Shaping a minibinder for a Porphyromonas START-like protein

One lysine stood out on the surface of the target, a START-like domain-containing protein from Porphyromonas. It projected from a helix, and three side chains of the starting 79-residue minibinder converged on it. Structures and changes in binding alike came from computation, and none was confirmed by measurement.

The target sequence, possibly one domain of the protein: MKKEKYHLEYVFDRVSQDSLWRKLSTEDGLVEWFADGVMIEGDRIHFCWSDEDCSSATISEVRSGEAIRFDWEDDPGTYMEFCIHTTELTGSRSLEITDFAESVERMIAIGLWDKQIDRLKHSLGVQH

The starting binder: SIEEEIDEVTDWPIKNTGHLGGKKLSPELRDLLTEFFEILNEYQAAKRAEGPDSPETQRLARELREVIRQINEAPAREQ

That lysine, Lys115, met Asp7, Thr10 and Asp11 on the binder's first helix. Beside it ran a hydrophobic stretch of the target, including Met107, Ile108 and Leu112, that faced the binder's first two helices. The loop between those helices reached toward the target's strands at Asp53, Ser55 and Trp72.

The first edit, N16Y, was predicted to leave target engagement comparable to that of the starting design. Binder Asn16, late in the first helix, had made a backbone hydrogen bond with target Asp53. Tyrosine found no lasting partner, and the binder shifted position. That bond seemed dispensable, but the ring offered nothing in return, and the edit was set aside.

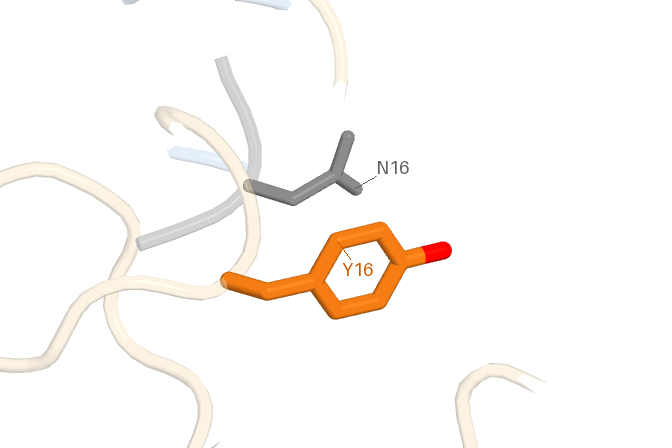
N16Y, with the old binder laid onto the new pose, the old side chain gray and the new one orange; target residues, blue in close-ups, are too distant to appear here. In every panel, a dashed line is a polar contact in that particular model; the text follows the consensus of the predictions, so the two can differ.

The P13L variant was expected to bind far more strongly than the starting design. Both proline and leucine at this first-helix position rested against target Leu112, while binder Ile14 and Phe37 lost their contacts with it, so the contacts alone did not explain the gain. Proline lacks the backbone NH that a helix uses for hydrogen bonding, and leucine may have steadied the helix while keeping its face hydrophobic. P13L was carried forward.

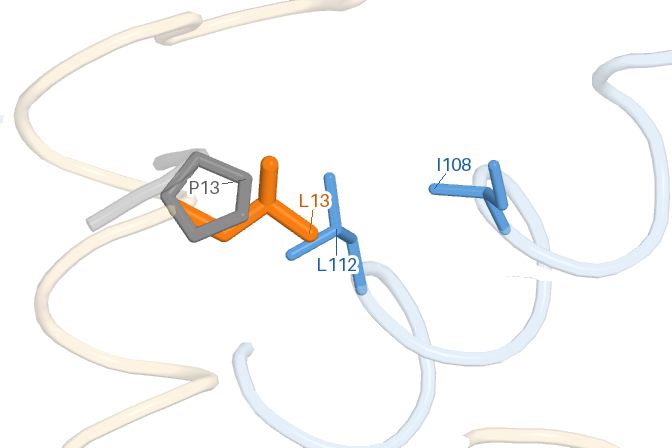
P13L beside target Ile108 and Leu112.

For S54A, the computed change in binding was essentially nil. Binder position 54 lay in a loop, and neither serine nor alanine there kept any contact with the target. The P13L variant remained the best design so far.

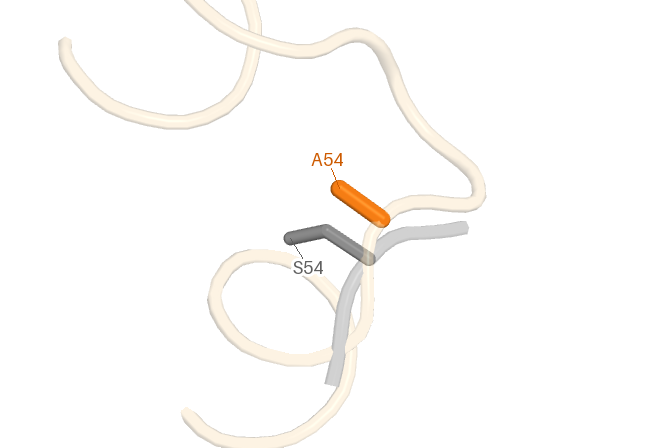
S54A, with no target residue near enough to be drawn.

With T17V+L20N+E38M, predicted engagement was again comparable to the best design so far. Binder Val17, ending the first helix, lost threonine's backbone hydrogen bond with target Asp53. In the loop, Leu20 had covered target Ile108, Ala109 and Leu112, whereas the polar Asn20 lay against target Trp72. On the second helix, Met38 touched target Met107 as glutamate had. Neighboring loop contacts also rearranged, so gains and losses may have cancelled. None of these edits was kept.

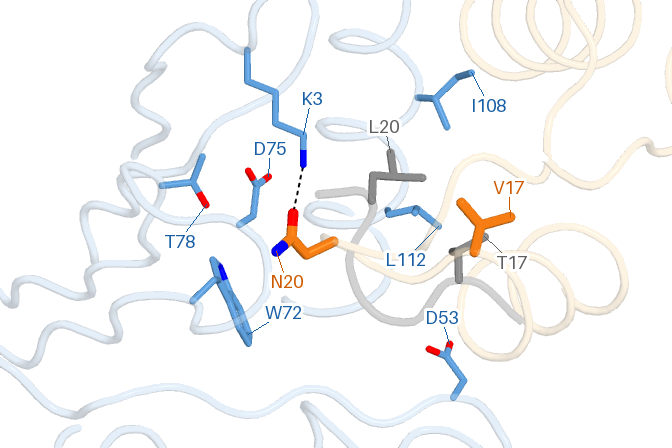
L20N and T17V among target residues including Asp53, Trp72, Ile108 and Leu112.

The N16Q+L33F+A74V variant was expected to bind more strongly, and it became the best design so far. Binder position 16 only grazed target Asp53 before and after, and binder position 74, on the third helix, stayed out of the interface. On the second helix, Phe33 took over from leucine against target Ile108. Binder Ile14 and Phe37 also regained target Leu112, although backbone hydrogen bonds from binder Lys15 and Thr17 disappeared. A broader hydrophobic surface at position 33 was a plausible contributor, but no edit was tested alone, and all three went forward together.

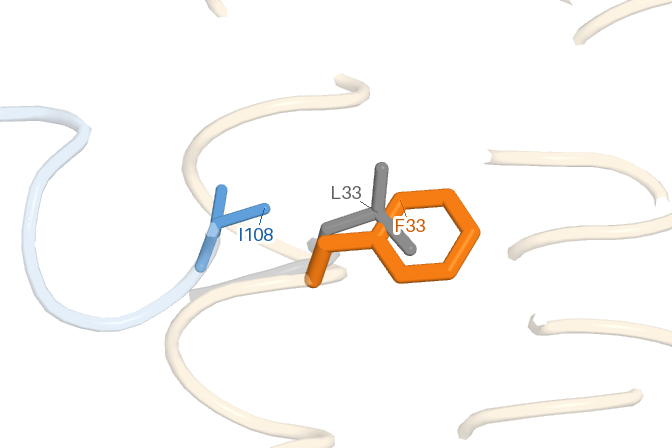
L33F next to target Ile108.

The computed result of F37L was a large decrease in binding. From the binder's second helix, Phe37 had contacted target Met107, Ile108, Gly111 and Leu112. With leucine, the binder could no longer be placed reliably on the target. Glycine leaves a hollow on a helix surface, and the aromatic ring probably filled the one at Gly111 in a way the smaller leucine could not. Phenylalanine stayed.

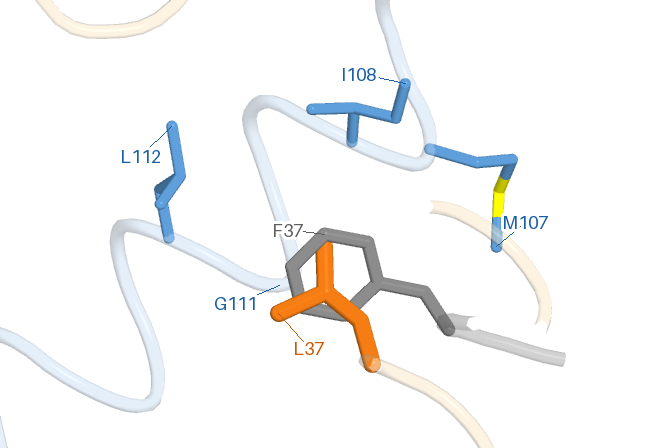
F37L with target Met107, Ile108, Gly111 and Leu112.

G18L was predicted to reduce engagement relative to the best design so far. Gly18, at the start of the binder's loop, had formed a backbone hydrogen bond with target Asp53, and with leucine the bond went to target Ser55 instead. Glycine can adopt backbone angles that strain other residues, so leucine may have disturbed the turn out of the helix. The edit was dropped.

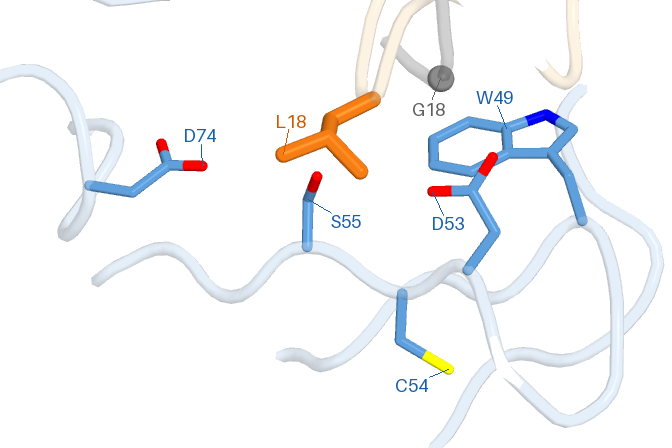
G18L near target Trp49, Asp53, Cys54, Ser55 and Asp74.

The L13P variant was expected to bind far more weakly. Restoring the original proline preserved the binder's contact with target Leu112, so once again the partner did not account for the difference. Seeing a large effect in both directions strengthened the inference that the first helix was better off without proline here. Leu13 was retained.

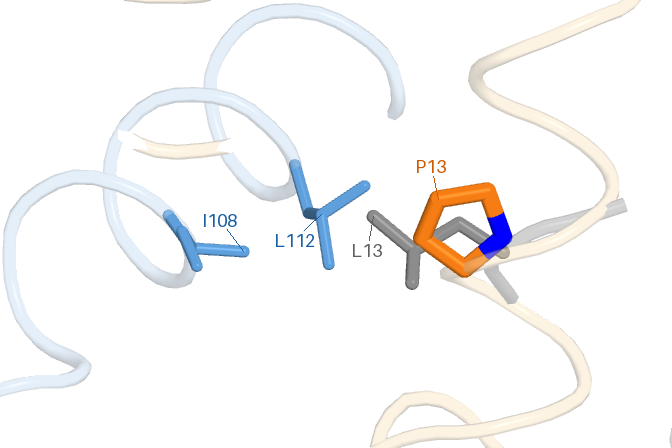
L13P beside target Ile108 and Leu112.

For T10S, computed binding decreased. Thr10, on the binder's first helix, had both leaned on target Lys115 and hydrogen-bonded to it, while serine kept only the packing. The missing bond was not necessarily the cause: serine also lacks threonine's methyl group and may have offered too little surface to the lysine's long carbon chain. Threonine stayed.

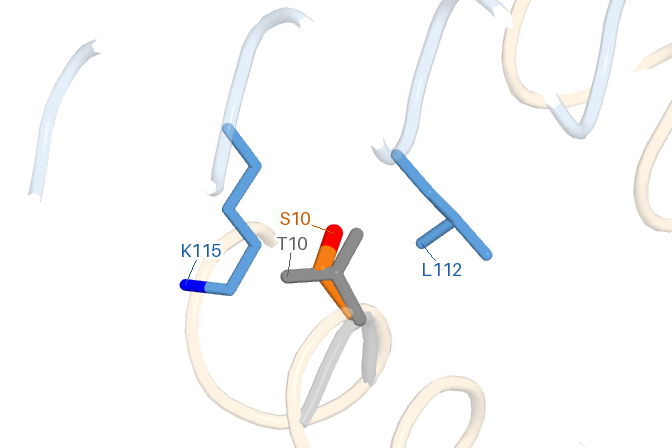
T10S with target Leu112 and Lys115.

G21I was predicted to improve engagement. Gly21, in the binder's loop, had only brushed target Lys3 and Glu105. Isoleucine settled against Glu105, Ile108, Ala109 and Leu112 on the target helix, probably burying hydrophobic surface that glycine could not cover. The binder's loop rearranged around it: Leu20 left target Leu112 and Trp113 for Asp75, His19 gained a hydrogen bond to target Asp74, and Gly22 made a backbone hydrogen bond with target Glu105. This became the best design so far.

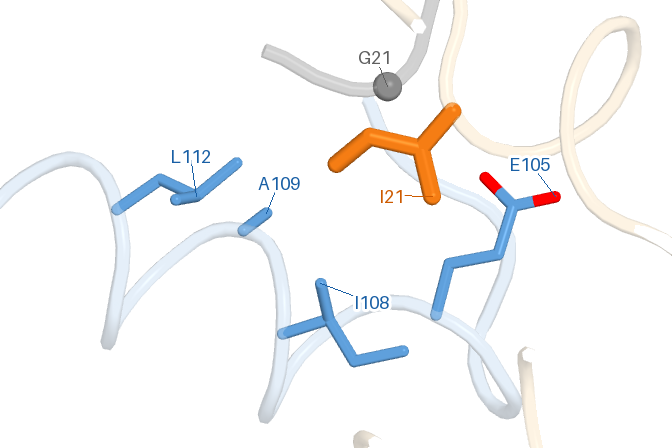
G21I with target Glu105, Ile108, Ala109 and Leu112.

The L20R variant was expected to show weaker binding. Where binder Leu20 had rested on target Asp75, arginine made a salt bridge with target Asp74, hydrogen-bonded to Ser55 and lay against Trp72. Those were the very partners that binder His19 lost as it moved to target Leu112 and Trp113. The arginine also brought its positive charge close to target Lys3. Displacement and repulsion probably outweighed the new contacts, and the edit was not kept.

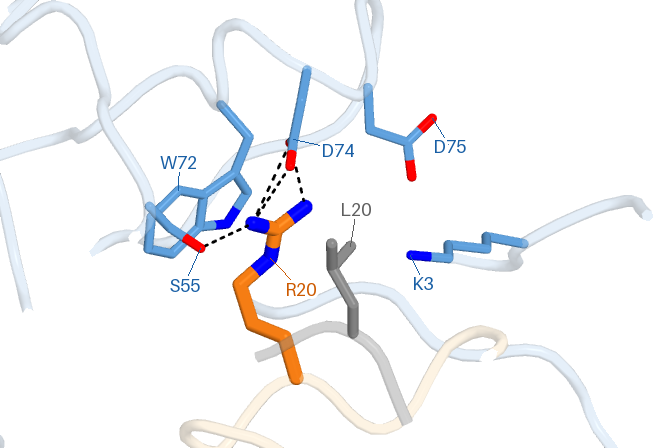
L20R among target Lys3, Ser55, Trp72, Asp74 and Asp75.

The computed change for I14F+T17F+R30Y was a large decrease in binding. On the binder's first helix, Ile14 had touched target Trp49, Leu112, Lys115 and Gln116; phenylalanine gained target Phe34 but gave up Leu112 and Lys115. Binder position 17 still only skimmed target Asp53. On the second helix, Tyr30 traded arginine's contact with target Val104 for Glu105 and Ile108, hydrogen-bonding to the glutamate. Binder His19 lost both its hydrogen bonds. Three new rings may have crowded the interface, though the loss could not be assigned to any one, and all were discarded.

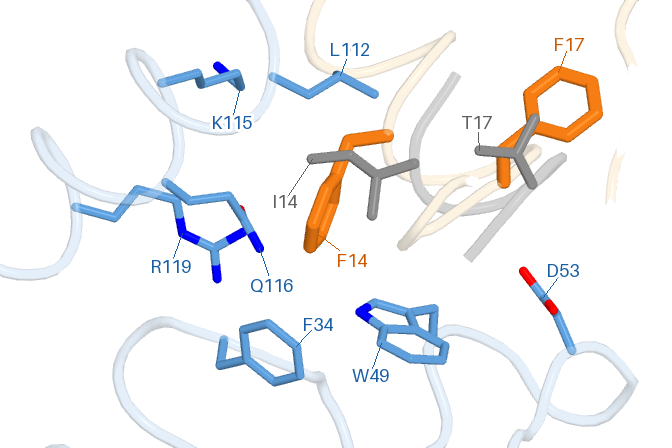
I14F and T17F with target residues including Phe34, Trp49, Asp53, Leu112 and Gln116.

H19R was predicted to reduce engagement. In the binder's loop, His19 had sat against target Trp72 while hydrogen-bonding to Ser55 and Asp74. Arginine kept Trp72, reached target Trp49 and formed a salt bridge with Asp74, but it lost the hydrogen bond to Ser55 and approached the like-charged target Lys3. A compact, largely neutral ring seemed to suit this pocket of mixed charges better, and histidine stayed.

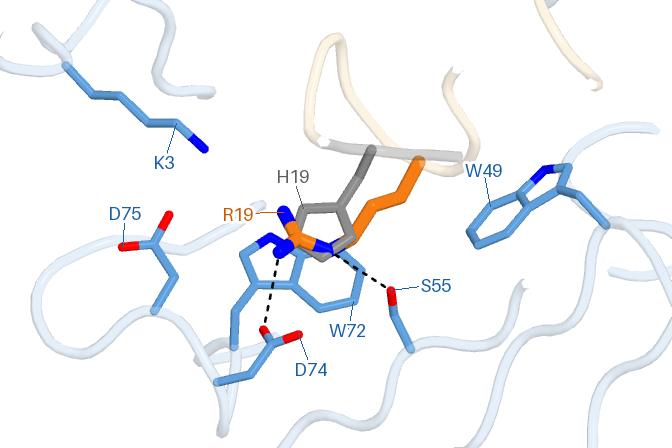
H19R among target Lys3, Trp49, Ser55, Trp72, Asp74 and Asp75.

The T10E variant was expected to bind on par with the best design so far. Binder Glu10 lay against target Lys115 without threonine's hydrogen bond and without forming a salt bridge. Serine had lost the same bond and fared worse, which suggested that glutamate's extra bulk, or its negative charge near the lysine, made up the difference. With no predicted gain, Thr10 was retained.

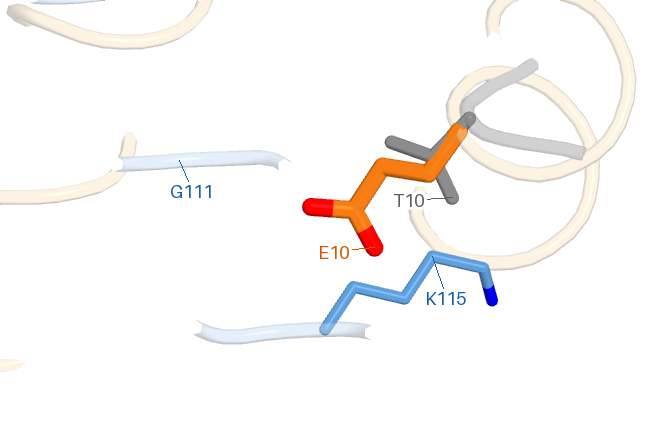
T10E beside target Gly111 and Lys115.

For L20M, computed binding was about unchanged. Methionine rested on target Asp75 just as leucine had. One uncharged side chain of similar size apparently served as well as another at this point in the binder's loop, and leucine remained.

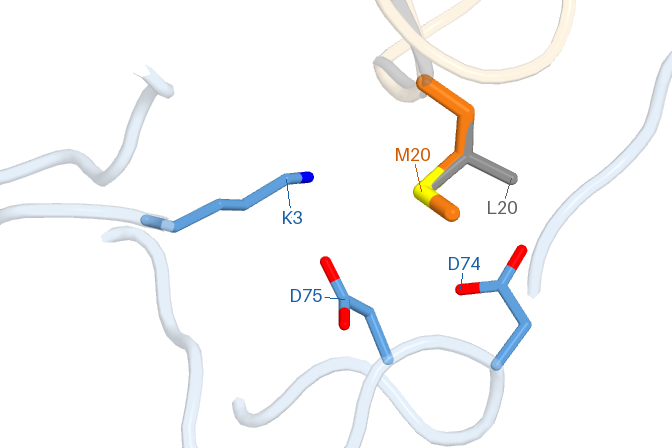
L20M near target Lys3, Asp74 and Asp75.

T17H was predicted to lower engagement. Binder Thr17 had made only glancing contact with target Asp53, and histidine gained a backbone hydrogen bond to it. However, the binder shifted, and its His19 left target Ser55, Trp72 and Asp74 for Trp113. The new bond was probably poor compensation for that cluster, and the edit was dropped.

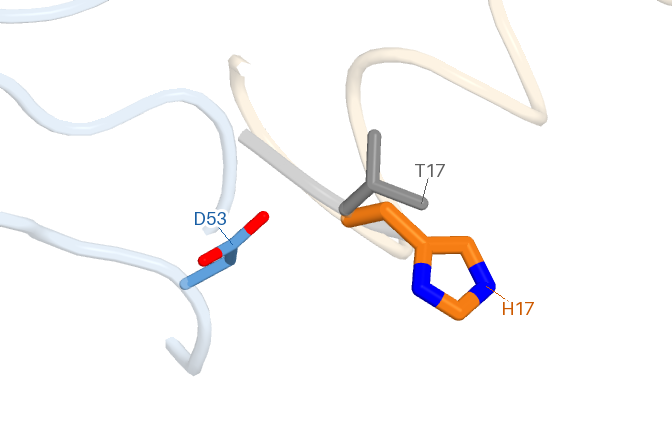
T17H next to target Asp53.

The I14N variant was expected to bind more weakly than the best design so far. Binder Ile14 had bridged Trp49 on a target strand and Leu112, Lys115 and Gln116 on the target helix, but asparagine held only Leu112. The binder moved, its Thr10 lost the hydrogen bond to target Lys115, and its His19 left target Ser55 and Trp72. A polar amide seemed ill suited to this largely hydrophobic seat, so isoleucine stayed.

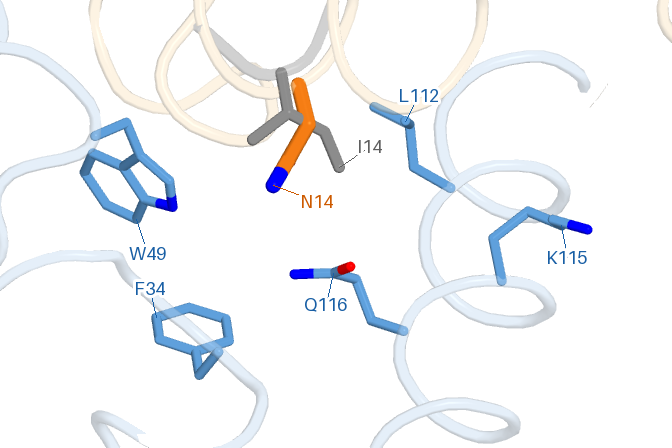
I14N with target Phe34, Trp49, Leu112, Lys115 and Gln116.

The computed change for L20V was a decrease in binding. Valine lost leucine's contact with target Asp75 and scarcely reached target Asp74. Since methionine had been tolerated, valine's shorter reach, or its branching next to the backbone, may have been the trouble for the binder's loop. Leucine was kept.

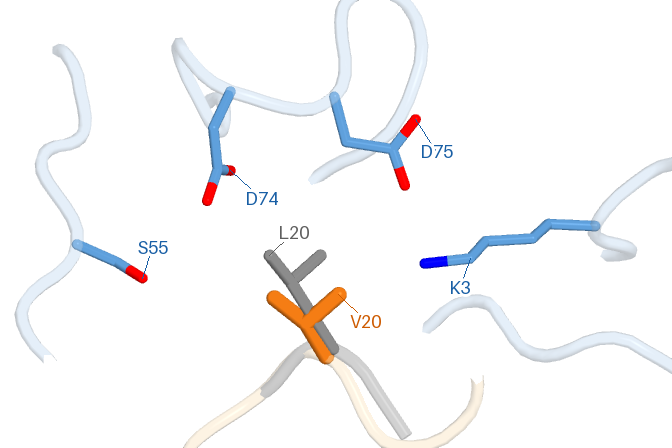
L20V near target Lys3, Ser55, Asp74 and Asp75.

The best design overall carried P13L+N16Q+G21I+L33F+A74V. It was predicted to bind far better than the start, with a confidently modelled interface.

Its sequence: SIEEEIDEVTDWLIKQTGHLIGKKLSPELRDLFTEFFEILNEYQAAKRAEGPDSPETQRLARELREVIRQINEVPAREQ

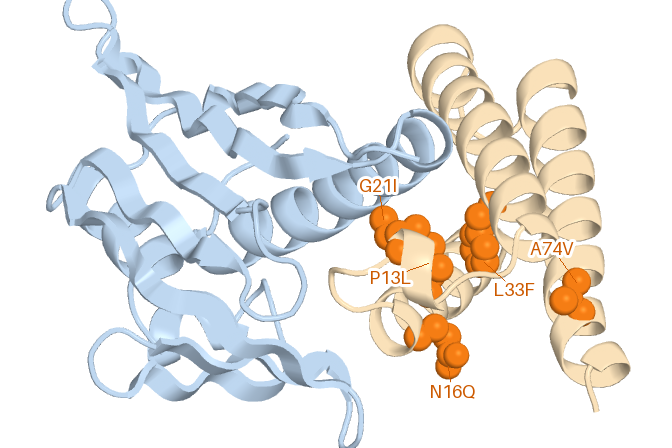
The whole final complex, with the target pale blue, the binder pale orange and the side chains that differ from the start as orange spheres.

Taken together, the predictions favored hydrophobic coverage of the target helix around Ile108, Gly111 and Leu112. On the binder, that meant a helix-friendly leucine at 13, isoleucines at 14 and 21, and an aromatic ring at 37. Phe33 joined this surface, although its own contribution was never isolated. At one edge, binder Asp7 and Asp11 formed salt bridges with target Lys115 and were never varied, while position 10 did better with threonine or glutamate than with serine.

In the binder's loop, the predictions favored glycine at 18, histidine at 19 to meet target Ser55, Trp72 and Asp74, and leucine or methionine at 20. They disfavored proline at 13, a polar amide at 14, the smaller leucine at 37, valine at 20, and arginine at 19 or 20, close to target Lys3. They also argued against buying a new contact at the price of pulling the binder's His19 away from its partners.